Designing a minibinder for cytochrome b562

This site on cytochrome b562 from Acinetobacter gerneri poses a mixed chemical problem: greasy and aromatic side chains lie among charged ones on its helices, beside a loop rich in amides. A binder must cover the former while leaving the polar groups with partners or access to water.

Target sequence: MKKILTCIVLSLSLNLGFSAHSFAGFYDMEDVEQHFNEYKKAKSADEALTALFHMKNATIDCWVNLPPKLNQLNQYDPKVLAYRATIDRLLEQVYLARQLVLDGKFNEAQKLAKKMEEIKKEGHKKFK

Starting binder, 63 residues with two helices: SSEEEEERDERLERLFRIFMKQVSEILKVLKNKDLSPEEYEVYVERLANAVKRFERIVRMILE

Here is the predicted structure of the unmutated complex.
């Protein structure tokens, strides 16, 4: 417990020390958007996998770094639960797309972009 | 790169902090002997979901 708490405090201090600003979920949502656009424009498996890797990390950051409207609520507040459920749905699609690209099914992976866009737009509309 | 590994480690630590807070809060409620059967089931489900989600996202971060 004390060692885990010490690691958490040190990690938090480093994050604050590297940025004068709190890490807001709005910046993470913008990163998701950027990498989603890279995914849609990918012309090869390698480009798609790179975009999906960055999209995965940005999406996880959305999950851990709640946006300003939500970051002061209890973590079991219905709005926080709904937000994180939406993020979980996006993560699922990103991971399925990665599996399809690795399986040589690039066109099938690209078809998931429609679902990803629907989920992403839902998240922006409800929680931005 | 070492910057990507540092970001990954920070992501894991933030996730772990959230997970530990979820588990602690759920266990505190579950130790309350005044729970209705319905309340007990909600918090057991929350605990199971917290563990499942933590494992899944950790796997995604390490991959």
């Amino acid at each position: 417990m004390k060692k885990i708490l010490t690691c958490i405090v040190l990690s938090l201090s480093l994050n604050l020390g590297f940025s004068a600003h709190s890490f807001a979920g709005f910046y993470d949502m913008e990163d998701v958007e950027q990498h989603f656009n890279e995914y849609k424009k990918a012309k090869s498996a390698d480009e798609a996998l790179t975009a999906l890797f960055h999209m995965k990390n940005a999406t996880i950051d959305c999950w851990v770094n709640l946006p300003p409207k939500l970051n002061q609520l209890n973590q079991y507040d219905p709005k926080v639960l709904a937000y994180r459920a939406t993020i979980d749905r996006l993560l699922e699609q990103v991971y399925l797309a990665r599996q399809l690209v690795l399986d040589g099914k690039f066109n099938e992976a690209q078809k998931l972009a429609k679902k990803m866009e629907e989920i992403k737009k839902e998240g922006h509309k409800k929680f931005k | 790169s070492s910057e990507e590994e540092e970001e990954r480690d920070e992501r894991l630590e933030r996730l772990f902090r959230i997970f530990m807070k979820q588990v602690s809060e759920i266990l505190k409620v579950l130790k309350n002997k005044d729970l209705s059967p319905e309340e007990y089931e909600v918090y057991v489900e929350r605990l199971a979901n917290a563990v499942k989600r933590f494992e899944r996202i950790v796997r995604m971060i390490l991959e």

All structures and outcomes here are a model's predictions, unverified by experiment. Each round edits the baseline, the best binder so far. Edited residues belong to the binder, and the residues they touch belong to the target.

Round 1. Glu13 in helix 1 has no lasting contact, and Arg59 in helix 2 grazes target Tyr95. What are Glu13Thr and Arg59Ser likely to do to binding?

Result: Likely nothing, so the baseline stands. Neither new residue engages the target, suggesting that both positions are peripheral.

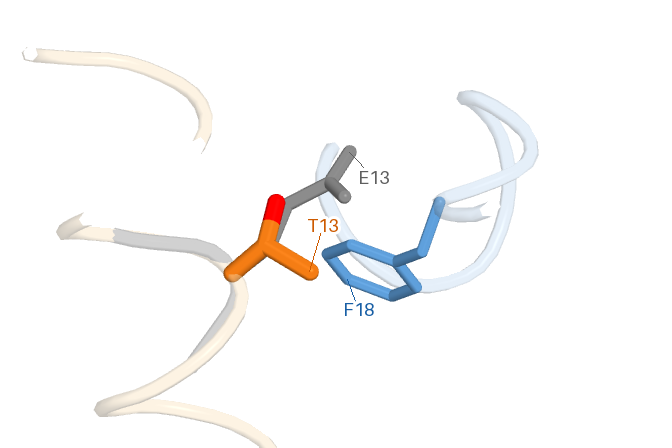
Glu13Thr near target Phe18, overlaid on the new pose, with the old side chain gray, the new one orange and target residues blue. The close-ups each come from a single predicted structure, whose polar contacts are dashed; only those that persist from model to model count as bonds in the text.

Round 2. In helix 1, Glu6 has no steady partner, while Arg11 rests against target Asn57 and Ile60 and forms a salt bridge with Asp61. Keep or cut Glu6Pro with Arg11Gln?

Result: Cut; predicted binding is far worse, with no reliable placement of the binder. Losing the charge pair could be responsible, as could putting proline in a helix.

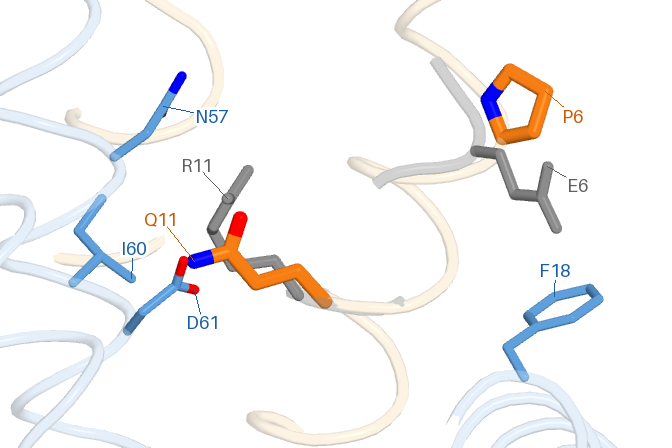
Arg11Gln and Glu6Pro laid onto the earlier pose, with target Phe18, Asn57, Ile60 and Asp61.

Round 3. Glu25 in helix 1 hydrogen-bonds to target Gln75; Arg53 in helix 2 lies against Trp63 and pairs with Asp88. Would Glu25Gln and Arg53Asn make the complex more or less stable?

Result: Far more stable in the model, and both enter the baseline. The binder shifts, and Gln25 hydrogen-bonds to target Asn74 and the Gln75 backbone, while Asn53 has no steady partner. An amide both donates and accepts hydrogen bonds, which may suit this loop, though either edit could drive the gain.

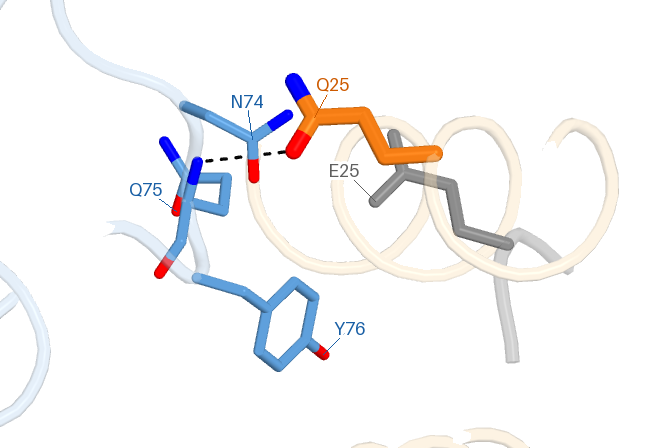
Glu25Gln beside target Asn74, Gln75 and Tyr76.

Round 4. In helix 1, Glu13 is unengaged and Leu15 sits against target Trp63 and Val64. Would swapping in Glu13Arg and Leu15Ala be an upgrade?

Result: Yes, a predicted upgrade, and both carry forward. Arg13 finds no lasting partner, and Ala15 only brushes Val64. The smaller side chain may let the helix settle differently, but the contacts give no clear explanation.

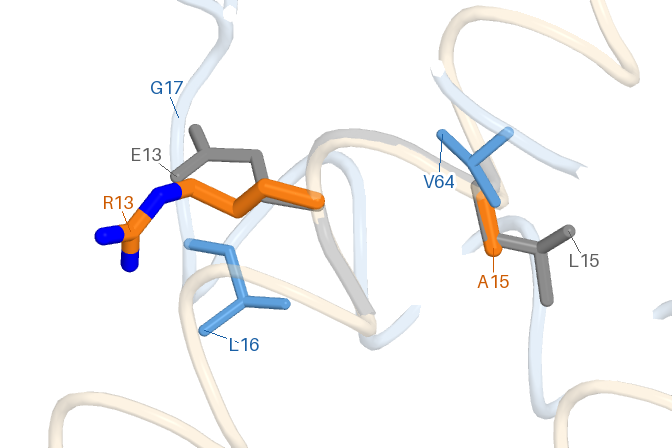
Leu15Ala and Glu13Arg overlaid on the new pose, with target Leu16, Gly17 and Val64.

Round 5. Arg14 in helix 1 touches target Val64, and Arg46 in helix 2 touches Tyr76. What should Arg14Leu and Arg46Tyr do to binding?

Result: They are predicted to diminish it greatly and are dropped. Both contacts survive and Tyr46 adds target Leu81, but the binder moves and its Gln25 loses the hydrogen bond to Asn74. That loss may outweigh the added packing.

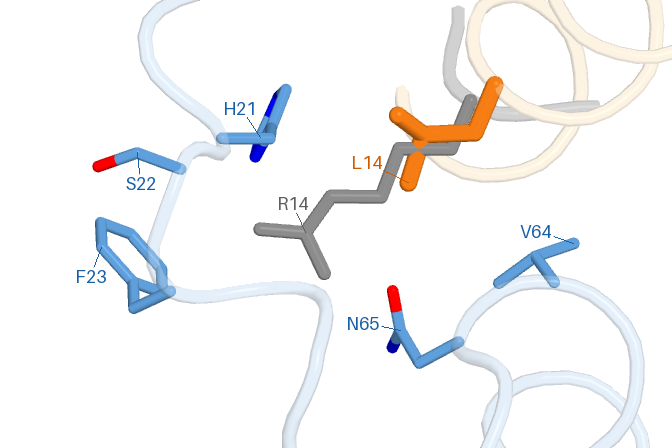
Arg14Leu with target Phe23, Val64 and Asn65.

Round 6. In helix 2, Phe54 leans on target Ile8, and Glu55 has no regular contact. What's the call on Phe54Leu with Glu55Leu?

Result: Cut; computed binding worsens sharply, and no trustworthy pose emerges. Losing either aromatic packing or a surface charge might be the cause.

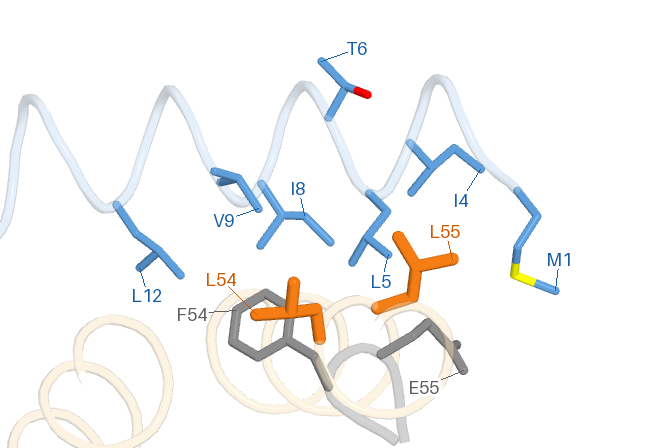
Phe54Leu and Glu55Leu laid onto the earlier pose, with target Ile8, Val9 and Leu12.

Round 7. Glu10 and Arg17 in helix 1 skim target His21 and Ser19, respectively, and Arg46 meets Tyr76. With Glu10Lys, Arg17Gln and Arg46Tyr, would the complex gain or lose stability?

Result: It is predicted to lose a great deal, so the baseline stays. Lys10 and Gln17 are unengaged, while Tyr46 again reaches Tyr76 and Leu81. Two large losses now cast suspicion on this tyrosine, though neither isolates it.

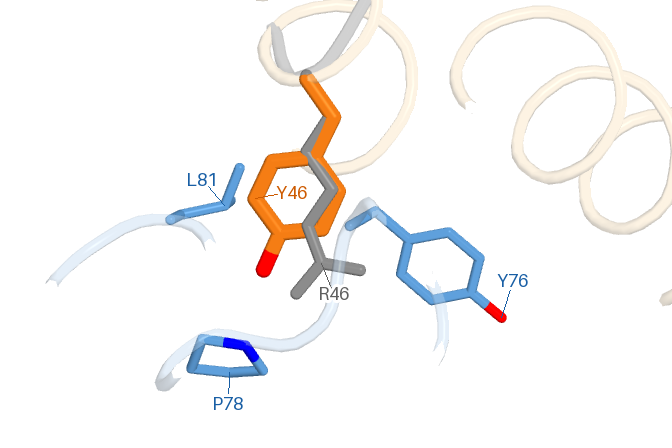
Arg46Tyr overlaid on the new pose, with target Tyr76, Pro78 and Leu81.

Round 8. Arg11 pairs with target Asp61 and touches Asn57, Arg46 meets Tyr76, and Glu55 is free. Suppose Arg11Phe, Arg46Lys and Glu55Asp go in: is that an upgrade?

Result: No, a large predicted downgrade, without a dependable pose. Removal of the Arg11 salt bridge is again a plausible cause, although aspartate also favors helices less than glutamate does.

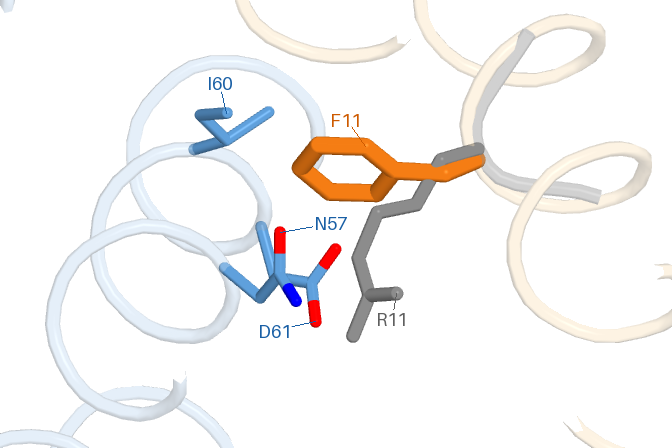
Arg11Phe laid onto the earlier pose, with target Asn57, Ile60 and Asp61.

Round 9. Arg13 has no steady partner, Gln25 bonds to target Asn74 and Gln75, and Ile61 in helix 2 touches Ile60. How are Arg13Ser, Gln25Phe and Ile61Val likely to affect binding?

Result: A steep fall is predicted, and the binder's placement becomes uncertain. Phenylalanine cannot reproduce the amide's hydrogen bonds, which may be part of the reason.

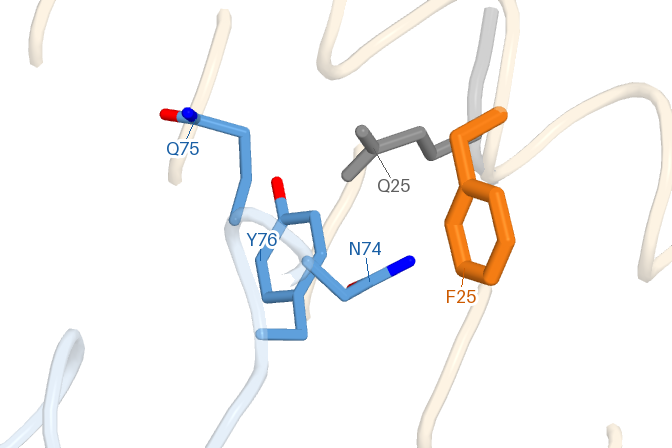
Gln25Phe laid onto the earlier pose, with target Asn74, Gln75 and Tyr76.

Round 10. Ala50 in helix 2 grazes target Tyr76, and the terminal Glu63 brushes Phe53, Lys56 and Tyr95. Keep or cut Ala50Leu with Glu63Arg?

Result: Cut; modelled binding worsens. Leu50 skims target Gln75, while Arg63 pairs with Glu92 and rests on Tyr95. However, the pose changes and binder Ile18 leaves Trp63, so the new salt bridge may come at the cost of packing elsewhere.

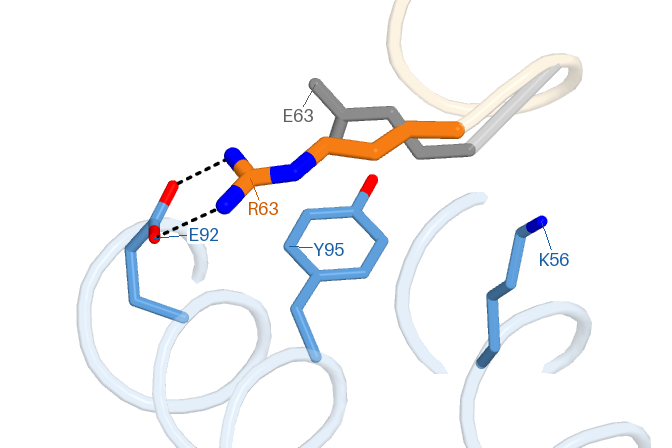
Glu63Arg overlaid on the new pose, with target Lys56, Glu92 and Tyr95.

Round 11. Along helix 1, Arg14 touches target Val64, Gln22 touches Gln75 and Tyr76, and Ile26 touches Tyr76. Would Arg14Ala, Gln22Glu and Ile26Met leave the complex more or less stable?

Result: Much less stable, by prediction. Ala14 hardly reaches Val64, Met26 keeps Tyr76, and Glu22 gains a salt bridge to Arg84. The binder shifts and its Gln25 loses both loop hydrogen bonds, probably a poor trade.

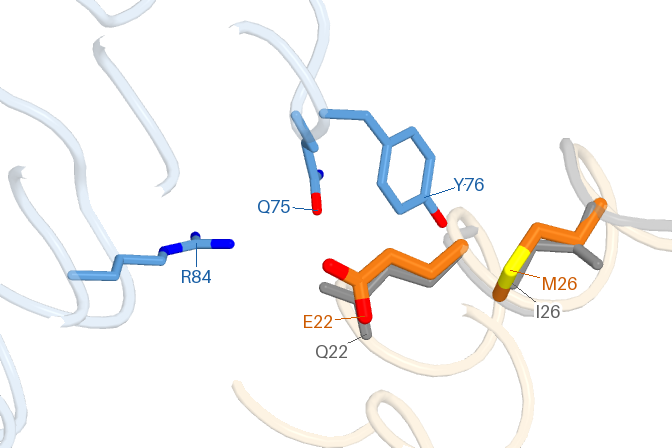
Gln22Glu and Ile26Met overlaid on the new pose, with target Gln75, Tyr76 and Arg84.

Round 12. Ile18 in helix 1 covers target Trp63 and Val64, Gln22 meets Gln75 and Tyr76, and Arg46 meets Tyr76. Would Ile18Val, Gln22Ser and Arg46Gln upgrade binding?

Result: Yes, in the model, and all three join the baseline. Val18 keeps Val64, Ser22 keeps Gln75, and Gln46 just reaches Leu81. Binder Gln25, Val29 and Tyr43 now gather around target Tyr76, perhaps because the shorter side chains make room.

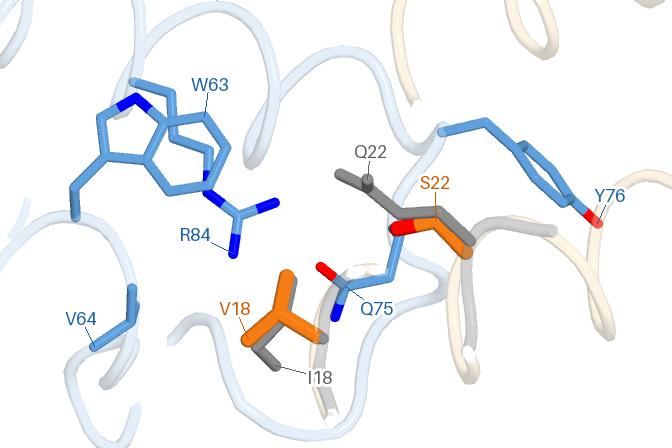
Ile18Val and Gln22Ser with target Trp63, Val64, Gln75 and Tyr76.

Round 13. Ser22 lies against target Gln75, and Ile61 against Ile60. What are Ser22Pro and Ile61Tyr expected to do to binding?

Result: Likely diminish it, so neither stays. Tyr61 hydrogen-bonds to target Asp61, but Pro22 loses contact and binder Gln25 releases Asn74 as the pose moves. Proline may distort helix 1, or the tyrosine may displace the binder.

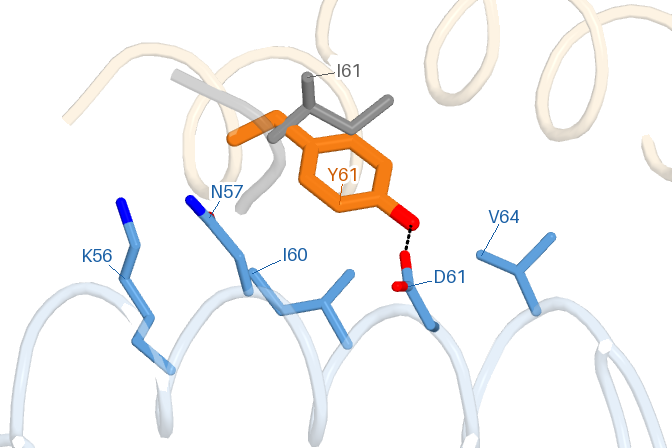
Ile61Tyr overlaid on the new pose, with target Asn57, Ile60 and Asp61.

Round 14. Val18 touches target Val64, and Ile57 in helix 2 touches Trp63. What's the call on Val18Tyr with Ile57Trp?

Result: Cut; predicted binding is much worse, with no convincing pose. Two large rings may overcrowd this patch.

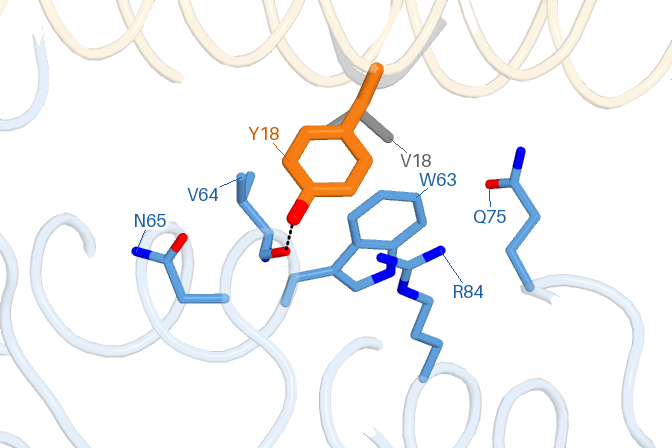
Val18Tyr with target Trp63, Val64 and Arg84.

Round 15. Arg17 now rests on target Phe18, Ile57 on Trp63, and Ile61 on Ile60. Would Arg17Tyr, Ile57Val and Ile61Leu give a more or less stable complex?

Result: A far less stable one in the model. Tyr17 disengages, Val57 trades Trp63 for Ile60, and Leu61 keeps Ile60. The binder shifts and its Gln25 loses the Asn74 bond, which may contribute.

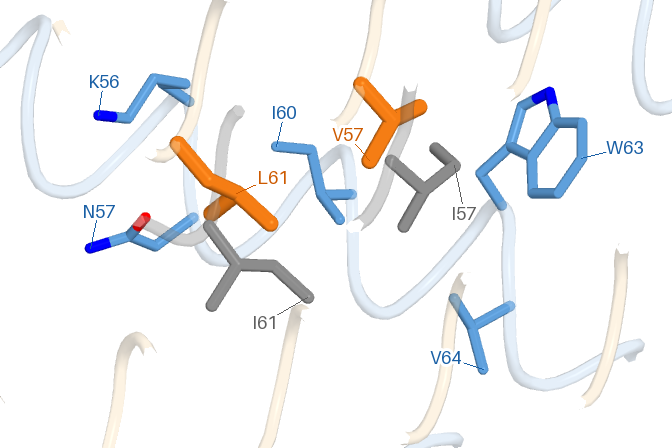
Ile61Leu and Ile57Val with target Ile60 and Trp63.

Round 16. In helix 2, Tyr43 touches target Tyr76; Met60 nestles among Ile60, Leu91 and Tyr95, with a backbone hydrogen bond to Lys56. Would Tyr43Ala and Met60Arg be an upgrade?

Result: No, a predicted downgrade. Ala43 loses Tyr76, while Arg60 retains methionine's partners and adds a backbone bond to Tyr95. Lost aromatic packing or a charge in greasy surroundings could explain it.

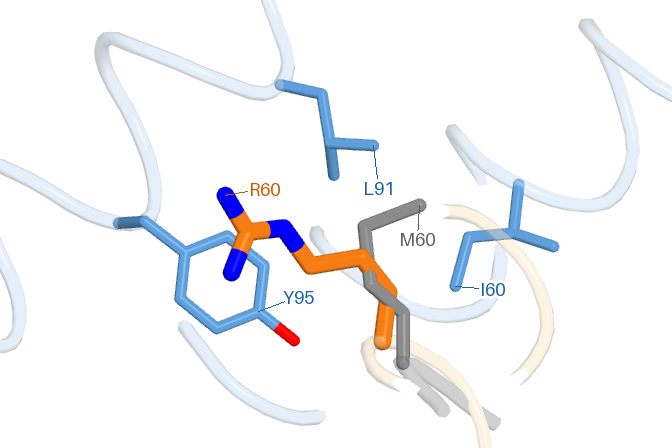
Met60Arg with target Ile60, Leu91 and Tyr95.

Round 17. Arg13 lightly brushes target Phe18, and Val18 sits on Val64. What would Arg13Trp and Val18Met do to binding?

Result: Little change is predicted, and the baseline holds. Trp13 settles against Phe18, Met18 switches to Trp63, and binder Ser22 hydrogen-bonds to Gln75. The contacts do not explain why no gain follows.

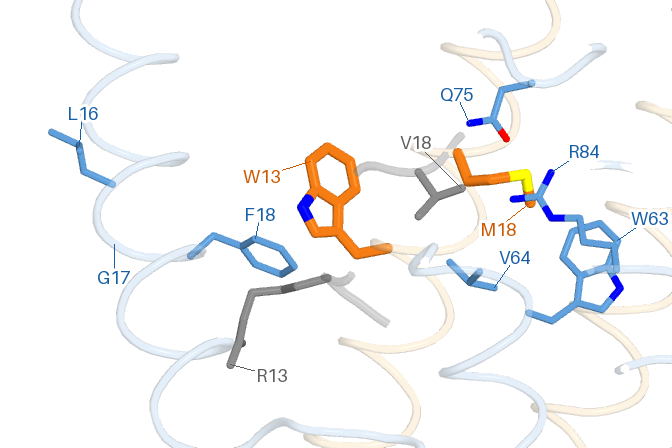
Val18Met and Arg13Trp with target Phe18, Trp63 and Val64.

Round 18. Arg14 grazes target Val64 and Asn65, and Glu63 skims Phe53 and Lys56. For Arg14Gln with Glu63Ser, is it keep, cut or indifferent?

Result: Indifferent; computed binding is about flat, so the baseline remains. Gln14 meets target Phe23 and Val64. Ser63 gains a backbone bond to Lys56 as binder Met60 loses its own, possibly an even exchange.

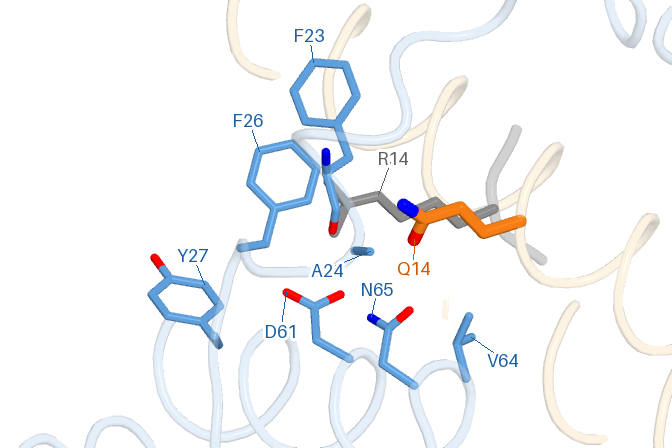
Arg14Gln with target Phe23, Val64 and Asn65.

The best design comes from round 12 and is predicted to bind far better than the start, with a confidently modelled interface. It carries Glu13Arg, Leu15Ala, Ile18Val, Gln22Ser, Glu25Gln, Arg46Gln and Arg53Asn.

Final sequence: SSEEEEERDERLRRAFRVFMKSVSQILKVLKNKDLSPEEYEVYVEQLANAVKNFERIVRMILE

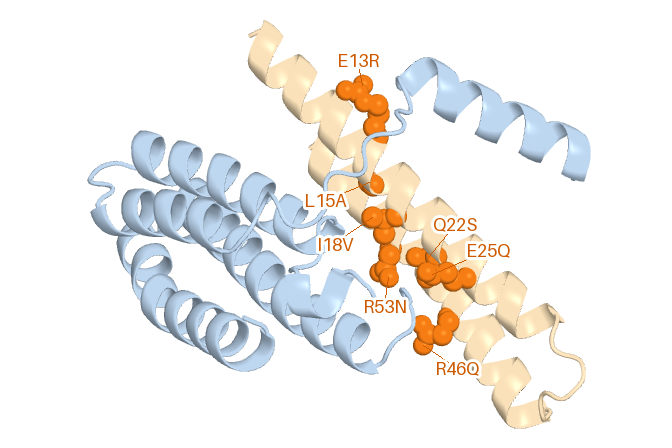
The final complex, target pale blue and binder pale orange, with side chains changed from the start as orange spheres.

What does this target want from a binder? Because the edits come in groups, single-position lessons are inferences. The predictions favor an amide at binder position 25 for target Asn74 and Gln75, with binder Val29 and Tyr43 around Tyr76. The favored design keeps Arg11 and Arg56 opposite target Asp61 and Asp88, and nonpolar Ile57, Met60 and Ile61 over the target's Ile60, Trp63, Leu91 and Tyr95. Compact residues suit binder positions 15, 18 and 22, although methionine appears tolerated at 18, and position 13 accepts varied chemistry.

The predictions disfavor combinations that remove Arg11, put proline in helix 1, place tyrosine at 46 or crowd positions 18 and 57 with rings. They also warn against gaining salt bridges or packing at the expense of Gln25's hydrogen bonds to the target loop.